Minibinder design against a DUF4352 domain-containing protein

The target is a DUF4352 domain-containing protein from Eubacteriales.

Target sequence: MERGERRRRLRALAALFFALLLAGCSRTKNVQAQAGEAVSTALFDFTVADPRTLDAYAGVEIPDGQKLVAMQLTVTNTSDQTYTMFSEDFQIQWGGGAEDFGPCLAAVDDTMLPYGYELAPGASRSGAMLALVPADCTALTVAYQEQNAAGRRVAAYFVEVPL

Starting binder: MKLLDIEESVEEFEEEKLSITKRTIDFKFEGGVDVTIIIIKYKNSDGEDKYKVYLYYYGNNSPKYYFASEEEVLLVIEELLQ

Predicted structure:
């Protein structure tokens, strides 16, 4: 019977996550920045700019109680290696509670950053980043965290974005 | 803390010469605590298979992303696919 083995493997995975969470929280450098500022990380610079609330966007449904925010994200590879960025590299935060964060929206047109893109050394990519937030939200944070080669969190970068 | 459920989903993207598989695994714990792993498998422009792992755990404006080592990620993925 293989069910007990699968549960043991999944418990081991959960234990690994807790160990990683505990190891990362107490030694992380936290950087605060404002929209429009260039933020320098170990591998790239990024800027979150031009926030605005949208009443509609083609191909996007806005649920009741939420609103749509558009921002311009620019990423510049400052390393000497080709680097692949993903939408998952950035987290949208609108509060401190258990469900007050989420991903940006998947691209629905060519003005939005694709889910993943390569950047050669020195290359830049810019595009729209859209997010759904609670309708009463007056600011959000765009966050990026940084890990070392051993997978430990060493820095986190928080960009405050007034709406 | 007691694990109540595990949910899994897979998404595929073909963009800008990248072939991307996004696997999302949600762990539901007692007390309303959720942990999400996102495992991105992609083939870079040189044709090499690569992995990037994200961990979501909510908290006071403190995002949580991890790399485990590539070997640890591959072992976890292999275990989950069995």
């Amino acid at each position: 019977m293989e069910r007990g083995e699968r549960r043991r493997r999944l418990r081991a995975l959960a234990a690994l996550f807790f160990a990683l969470l505990l190891a990362g929280c107490s030694r992380t450098k936290n950087v605060q920045a404002q929209a429009g500022e260039a933020v320098s990380t170990a591998l790239f610079d990024f800027t979150v700019a031009d926030p605005r609330t949208l009443d509609a966007y083609a191909g996007v449904e806005i649920p009741d109680g939420q609103k749509l925010v558009a921002m311009q994200l620019t990423v510049t590879n400052t390393s000497d290696q080709t680097y692949t960025m993903f939408s998952e590299d950035f987290q949208i935060q609108w509060g401190g509670g258990a469900e007050d964060f989420g991903p940006c929206l998947a691209a629905v047109d060519d003005t939005m950053l694709p889910y993943g893109y390569e950047l050669a050394p020195g290359a830049s990519r810019s595009g729209a980043m859209l997010a759904l937030v609670p309708a009463d939200c007056t600011a959000l944070t765009v966050a990026y965290q940084e890990q070392n080669a051993a997978g430990r969190r060493v820095a986190a970068y928080f960009v405050e974005v007034p709406l | 803390m007691k694990l109540l459920d595990i949910e899994e989903s897979v998404e595929e993207f073909e963009e800008e010469k990248l072939s991307i598989t996004k696997r999302t695994i949600d762990f539901k714990f007692e007390g309303g605590v959720d942990v999400t792993i996102i495992i991105i498998k992609y083939k870079n422009s040189d044709g090499e298979d690569k992995y990037k792992v994200y961990l979501y755990y909510y908290g006071n404006n403190s995002p949580k992303y991890y790399f485990a080592s590539e070997e640890e990620v591959l072992l976890v993925i292999e275990e989950l696919l069995q």

All structures here are predicted, and every change in binding comes from a computational model's assessment of those interfaces, with nothing measured.

Step 1 gives the binder histidine in place of Ile20, on strand 2, and threonine in place of Gly59, in a loop. Computed binding goes down. His20 lies against the target's Phe86 and Tyr115 as isoleucine does, but the binder shifts and its Phe13 leaves Tyr115. A polar ring may suit this aromatic patch poorly, though the loop replacement could also contribute. The starting design remains the current lead.

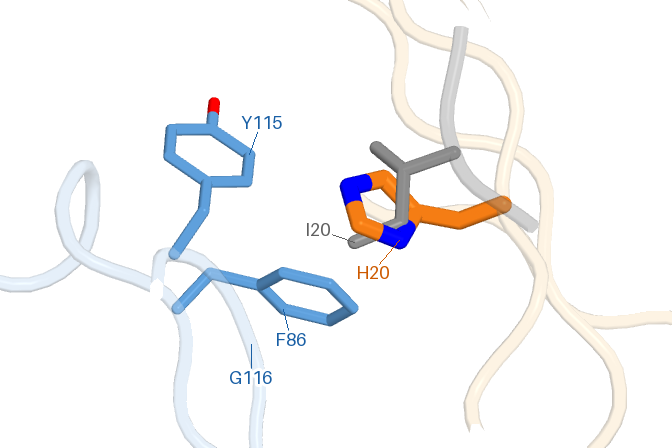
Histidine in place of Ile20 near target Phe86 and Tyr115, with the old side chain gray, the new one orange and target residues blue. Only one of the repeated predictions is pictured each time, with dashes for its possible hydrogen bonds; some don't hold up in repeat predictions, and the text doesn't count them.

Step 2 tries tyrosine in place of Phe13, on strand 1, and lysine in place of Asn44, on strand 3. Predicted binding is about the same, and neither is kept. Either ring rests on target Tyr115. Lys44 forms a salt bridge with target Glu118 while binder Ser45 loses its hydrogen bonds to that residue, possibly an even trade.

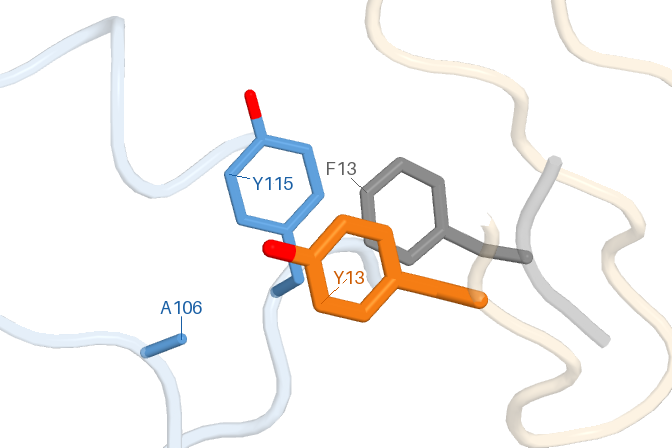
Tyrosine in place of Phe13, beside target Ala106 and Tyr115.

Step 3 puts leucine in place of both Tyr42, on strand 3, and Gly59. The pair is expected to hurt badly and is dropped. In the current lead, Tyr42 covers target Thr84 and Phe86, while Gly59 only grazes target Phe101. Losing the ring or the glycine's flexibility could matter, but the model cannot place this variant reliably, so its contacts are unknown.

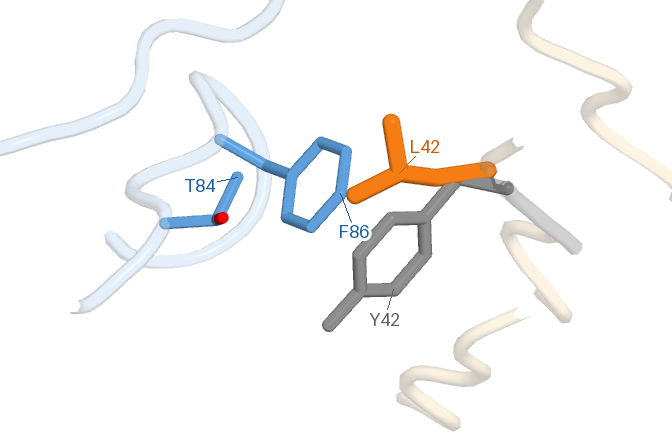
Leucine in place of Tyr42, with target Thr84 and Phe86.

Step 4 brings valine in place of Ile38, on strand 3, and threonine in place of Tyr54, on strand 4. By the model, this variant is less likely to bind, so the current lead stands. Val38 scarcely reaches target Glu88, which isoleucine sits against. Thr54 gives up tyrosine's packing against target Glu88 and Asp89 and its hydrogen bond to Asp89. The smaller side chains appear too short for this acidic patch.

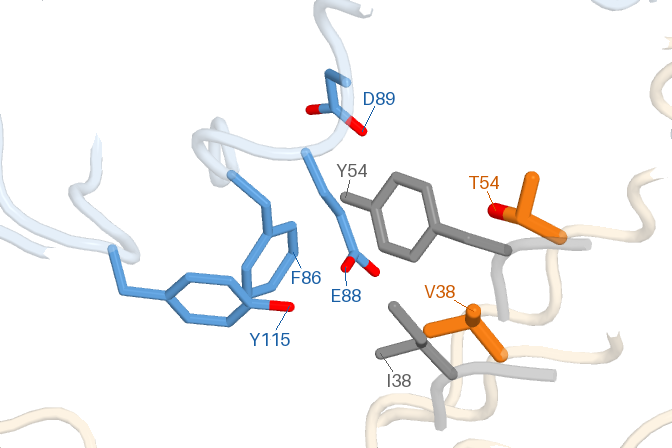
Threonine in place of Tyr54 and valine in place of Ile38, near target Glu88 and Asp89.

Step 5 sets glutamate in place of both Lys52 and Leu55, on strand 4. Computed binding falls sharply, and both are discarded. Lys52 normally pairs with target Asp89, hydrogen bonds to Tyr83 and leans on Phe86, while binder Leu55 meets target Phe17. No dependable arrangement emerges for the variant, but charge repulsion at Asp89 and a charge beside nonpolar Phe17 are plausible causes.

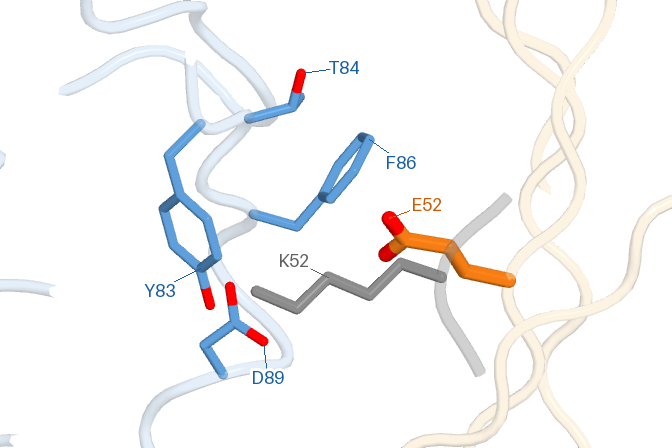
Glutamate in place of Lys52, among target Tyr83, Phe86 and Asp89.

Step 6 tests glutamate in place of Tyr54 with leucine in place of Tyr65, on strand 5. Together they are expected to hurt, and the current lead is unchanged. Glu54 exchanges a hydrogen bond to target Asp89 for a nearby like charge, while position 65 stays marginal. Both variants lacking Tyr54 fare worse, which suggests that its ring and hydroxyl matter, although neither isolates it.

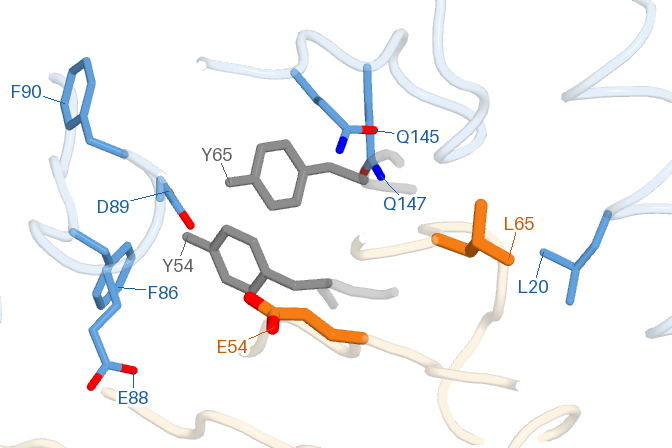
Leucine in place of Tyr65 and glutamate in place of Tyr54, with target Leu20, Glu88, Asp89 and Gln147.

Step 7 makes a single replacement on strand 1, serine in place of Glu15. Computed binding goes up, and this becomes the current lead. Glutamate rests on target Pro114 and hydrogen bonds to the backbone of Tyr115, whereas serine bonds to the backbone of both Tyr115 and Gly116. A short hydroxyl side chain may fit this stretch more closely. As the binder shifts, its Asn44 takes over from Ser45 in bonding to target Glu118.

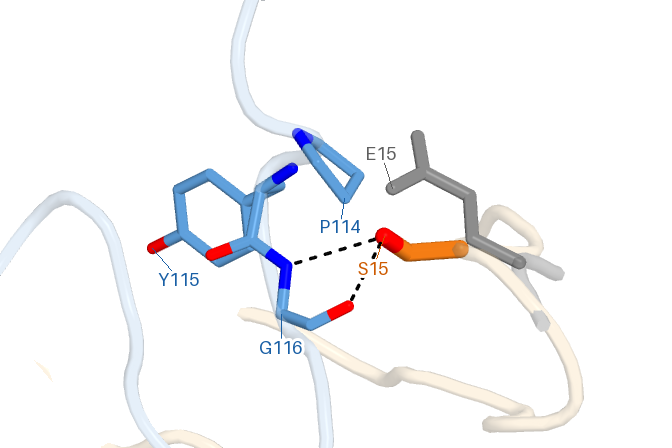
Serine in place of Glu15, alongside target Pro114, Tyr115 and Gly116.

Step 8 combines valine in place of Ile40, tryptophan in place of Tyr56 and serine in place of Pro63, on strands 3, 4 and 5. The model finds the result more likely to bind, and all three carry forward. Trp56 loses tyrosine's hydrogen bonds to target Glu88 but keeps Gln91 and spreads over Phe101, Gly102 and Pro103. Val40 retains target Phe86 and Tyr115, and position 63 has no lasting contact either way. The broader ring is the likeliest explanation, though it is not tested alone.

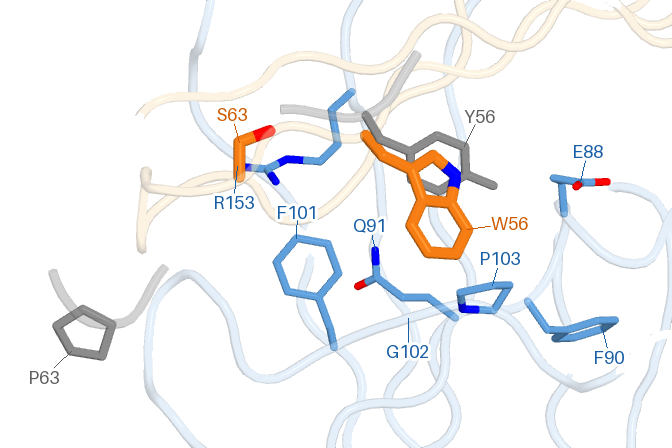
Tryptophan in place of Tyr56 and serine in place of Pro63, with target Glu88, Gln91, Phe101 and Pro103.

Step 9 introduces isoleucine in place of Phe27, asparagine in place of Ser45 and phenylalanine in place of Tyr57. Computed binding holds level, so the current lead stays. On strand 2, position 27 lets go of target Leu10 and Ala14, and on strand 4, position 57 moves from target Phe18 to Phe17. Loop residue Ser45, bonded to target Glu118 again in the current lead, yields that role to binder Asn44 once replaced. These particular contacts seem dispensable or interchangeable.

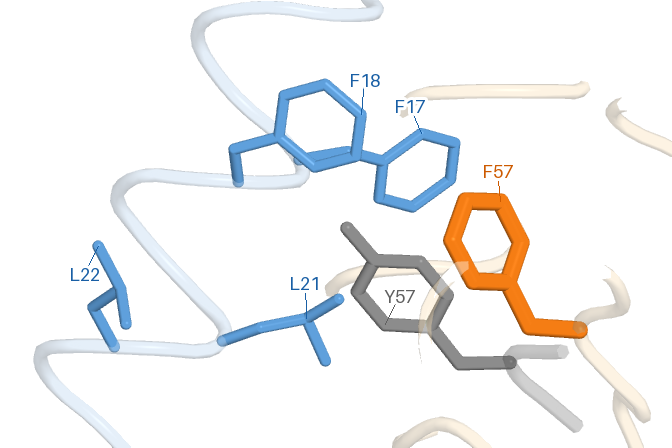
Phenylalanine in place of Tyr57, near target Phe17, Phe18 and Leu21.

Step 10 uses phenylalanine in place of Tyr58, in a loop, and leucine in place of Phe67, on strand 5. The model sees little difference, and neither is adopted. Phe58 keeps target Phe101 and trades Glu99 for a stretch including Gln93, Ala98 and Asp100, while Leu67 loses touch with target Gln147. Gains and losses may cancel.

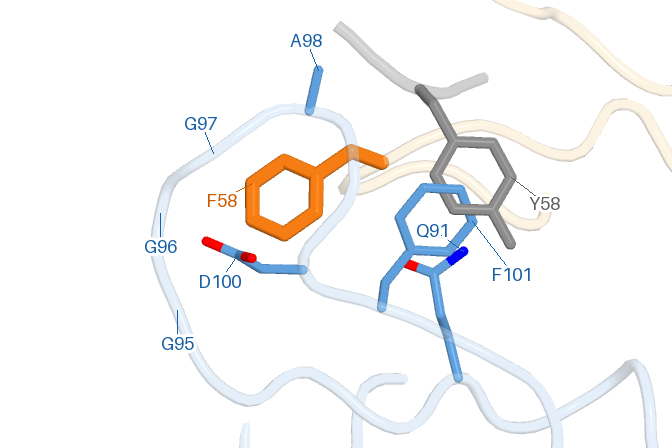
Phenylalanine in place of Tyr58 near target Ala98, Asp100 and Phe101, with the old binder laid onto the new pose.

Step 11 has tyrosine in place of Lys22, on strand 2, arginine in place of Asn44, and histidine in place of Ser69, in a loop. This design is far less likely to bind, by the model, and is set aside. Lys22 forms a salt bridge with target Glu88 and lies along Tyr115, while the other two original residues only skim the target. Losing that charge pair is a reasonable suspect, but the variant's placement is too uncertain to tell.

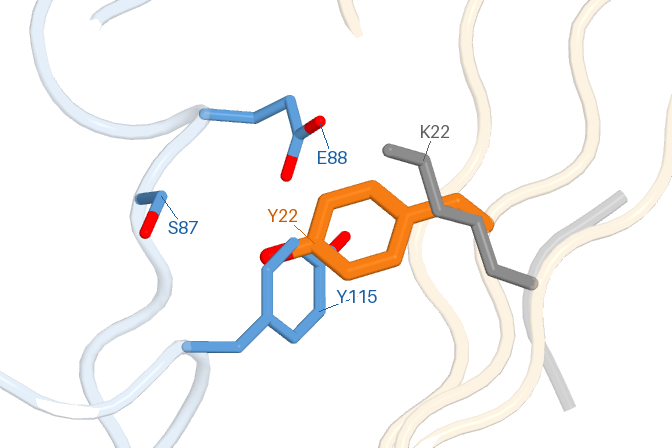
Tyrosine in place of Lys22 near target Glu88 and Tyr115, with the variant laid onto the earlier design's pose.

Step 12 puts tryptophan in place of Phe13, leucine in place of Ser15 and isoleucine in place of Lys52. Computed binding drops, and none is kept. Trp13 still meets target Tyr115, but Leu15 loses serine's hydrogen bond to target Gly116. Ile52 holds target Phe86 without lysine's polar links to Tyr83 and Asp89. Nonpolar packing seems a poor substitute, even with binder Lys64 now pairing with Asp89.

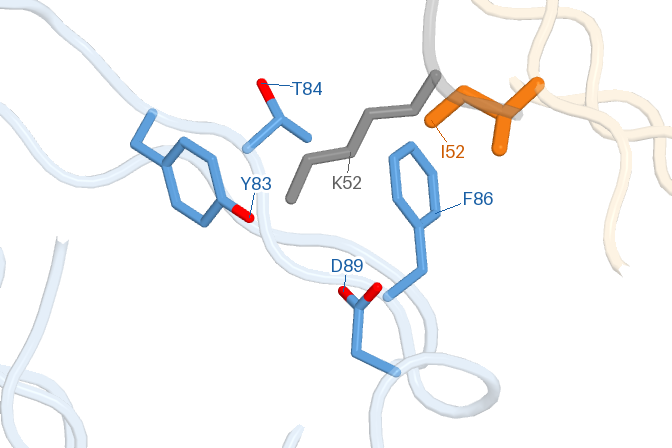
Isoleucine in place of Lys52, with target Tyr83, Phe86 and Asp89.

Step 13 pairs histidine in place of Phe67 with alanine in place of Glu79, on the binder's helix. They are expected neither to help nor to hurt, and the current lead remains. Contact with target Gln147 and a salt bridge to target Arg9 disappear, while binder Glu8 picks up target Arg6. The lost contacts may be minor, or the new one may compensate.

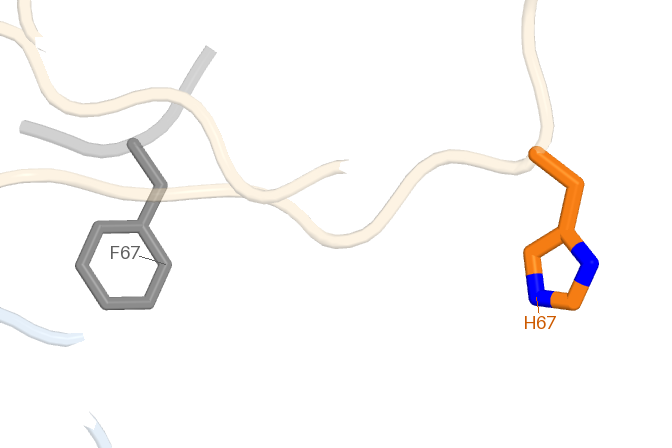
Histidine in place of Phe67, with the old binder laid onto the new pose and no target residue near enough to draw.

Step 14 tries arginine in place of Lys22, isoleucine in place of Val33, on strand 3, and proline in place of Glu79. Predicted binding is essentially unchanged, and the set is not retained. Arg22 preserves the salt bridge to target Glu88 and adds a hydrogen bond to Tyr115. Ile33 makes no regular contact, and Pro79 loses target Arg9. Alongside step 11, this suggests that position 22 needs a positive charge, from either lysine or arginine.

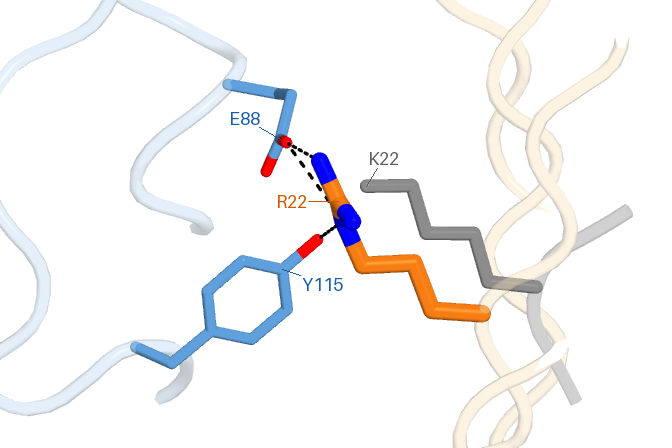
Arginine in place of Lys22, beside target Glu88 and Tyr115.

Step 15 takes asparagine in place of Ser45 with glycine in place of Asn61, on strand 5. The pair is expected to help, and both enter the current lead. Asn45 releases target Glu118 and Gly61 only brushes target Ala98 and Phe101, so their own contacts do not explain the gain. The binder resettles, with its Phe13, Ile20 and Asn44 engaging target Ala106, Gly116 and Glu118, respectively. Asn45 brings no gain among the replacements of step 9, so glycine or the combination may be responsible.

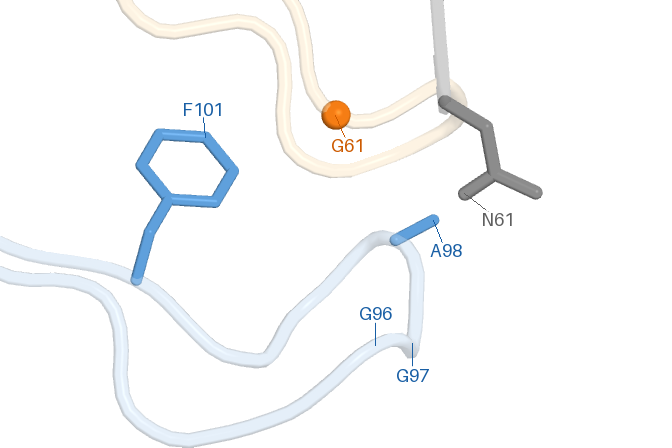
Glycine in place of Asn61, near target Gly96, Ala98 and Phe101.

Step 16 sets methionine in place of Tyr66, on strand 5, and phenylalanine in place of Leu80, on the helix. Computed binding goes down, and both are left out. Position 66 has no stable contact either way. Phe80 newly reaches target Leu10, but the binder moves, and its Phe13, Ile20 and Tyr58 lose target Ala106, Gly116 and Glu99, respectively. The added contact may draw the sheet away from a better fit.

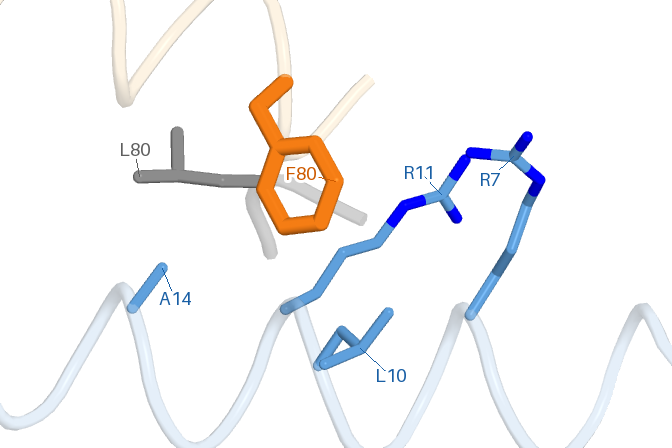
Phenylalanine in place of Leu80 near target Leu10 and Ala14, with the old binder laid onto the new pose.

The best design overall comes from step 15 and carries Ser15, Val40, Asn45, Trp56, Gly61 and Ser63. Its predicted binding is far better than the starting design's, and its interface is modelled with confidence.

Final binder: MKLLDIEESVEEFESEKLSITKRTIDFKFEGGVDVTIIIVKYKNNDGEDKYKVYLWYYGNGSSKYYFASEEEVLLVIEELLQ

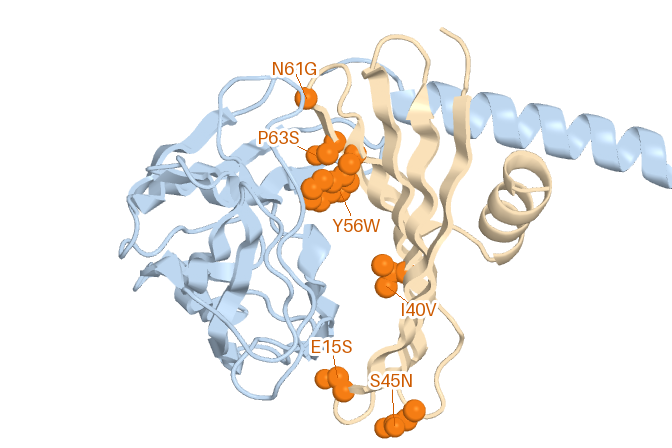
The final complex, with the target pale blue, the binder pale orange and side chains that differ from the start as orange spheres.

The predictions favor a binder sheet that combines nonpolar packing with well-placed polar groups. Binder Phe13, Ile20, Val40 and Tyr42 supply aromatic or aliphatic cover for the patch around target Phe86 and Tyr115. The target's acidic Glu88 and Asp89 are best met by lysine or arginine at binder position 22, lysine at 52 and tyrosine at 54, with Ile38 packed alongside. Position 15 favors serine, a small hydrogen bond partner for the target backbone and the only replacement tested alone. The improved designs also have a broad ring at binder position 56, spanning target Phe101 to Pro103.

The predictions argue against acidic side chains facing target Asp89, uncharged residues at binder positions 22 and 52, smaller side chains at 42 and 54, a polar ring at 20, and replacing Gly59, though each warning rests on combined replacements. Binder positions 27, 67 and 79 appear tolerant, and added bulk on the helix is unpromising if it costs the sheet its contacts.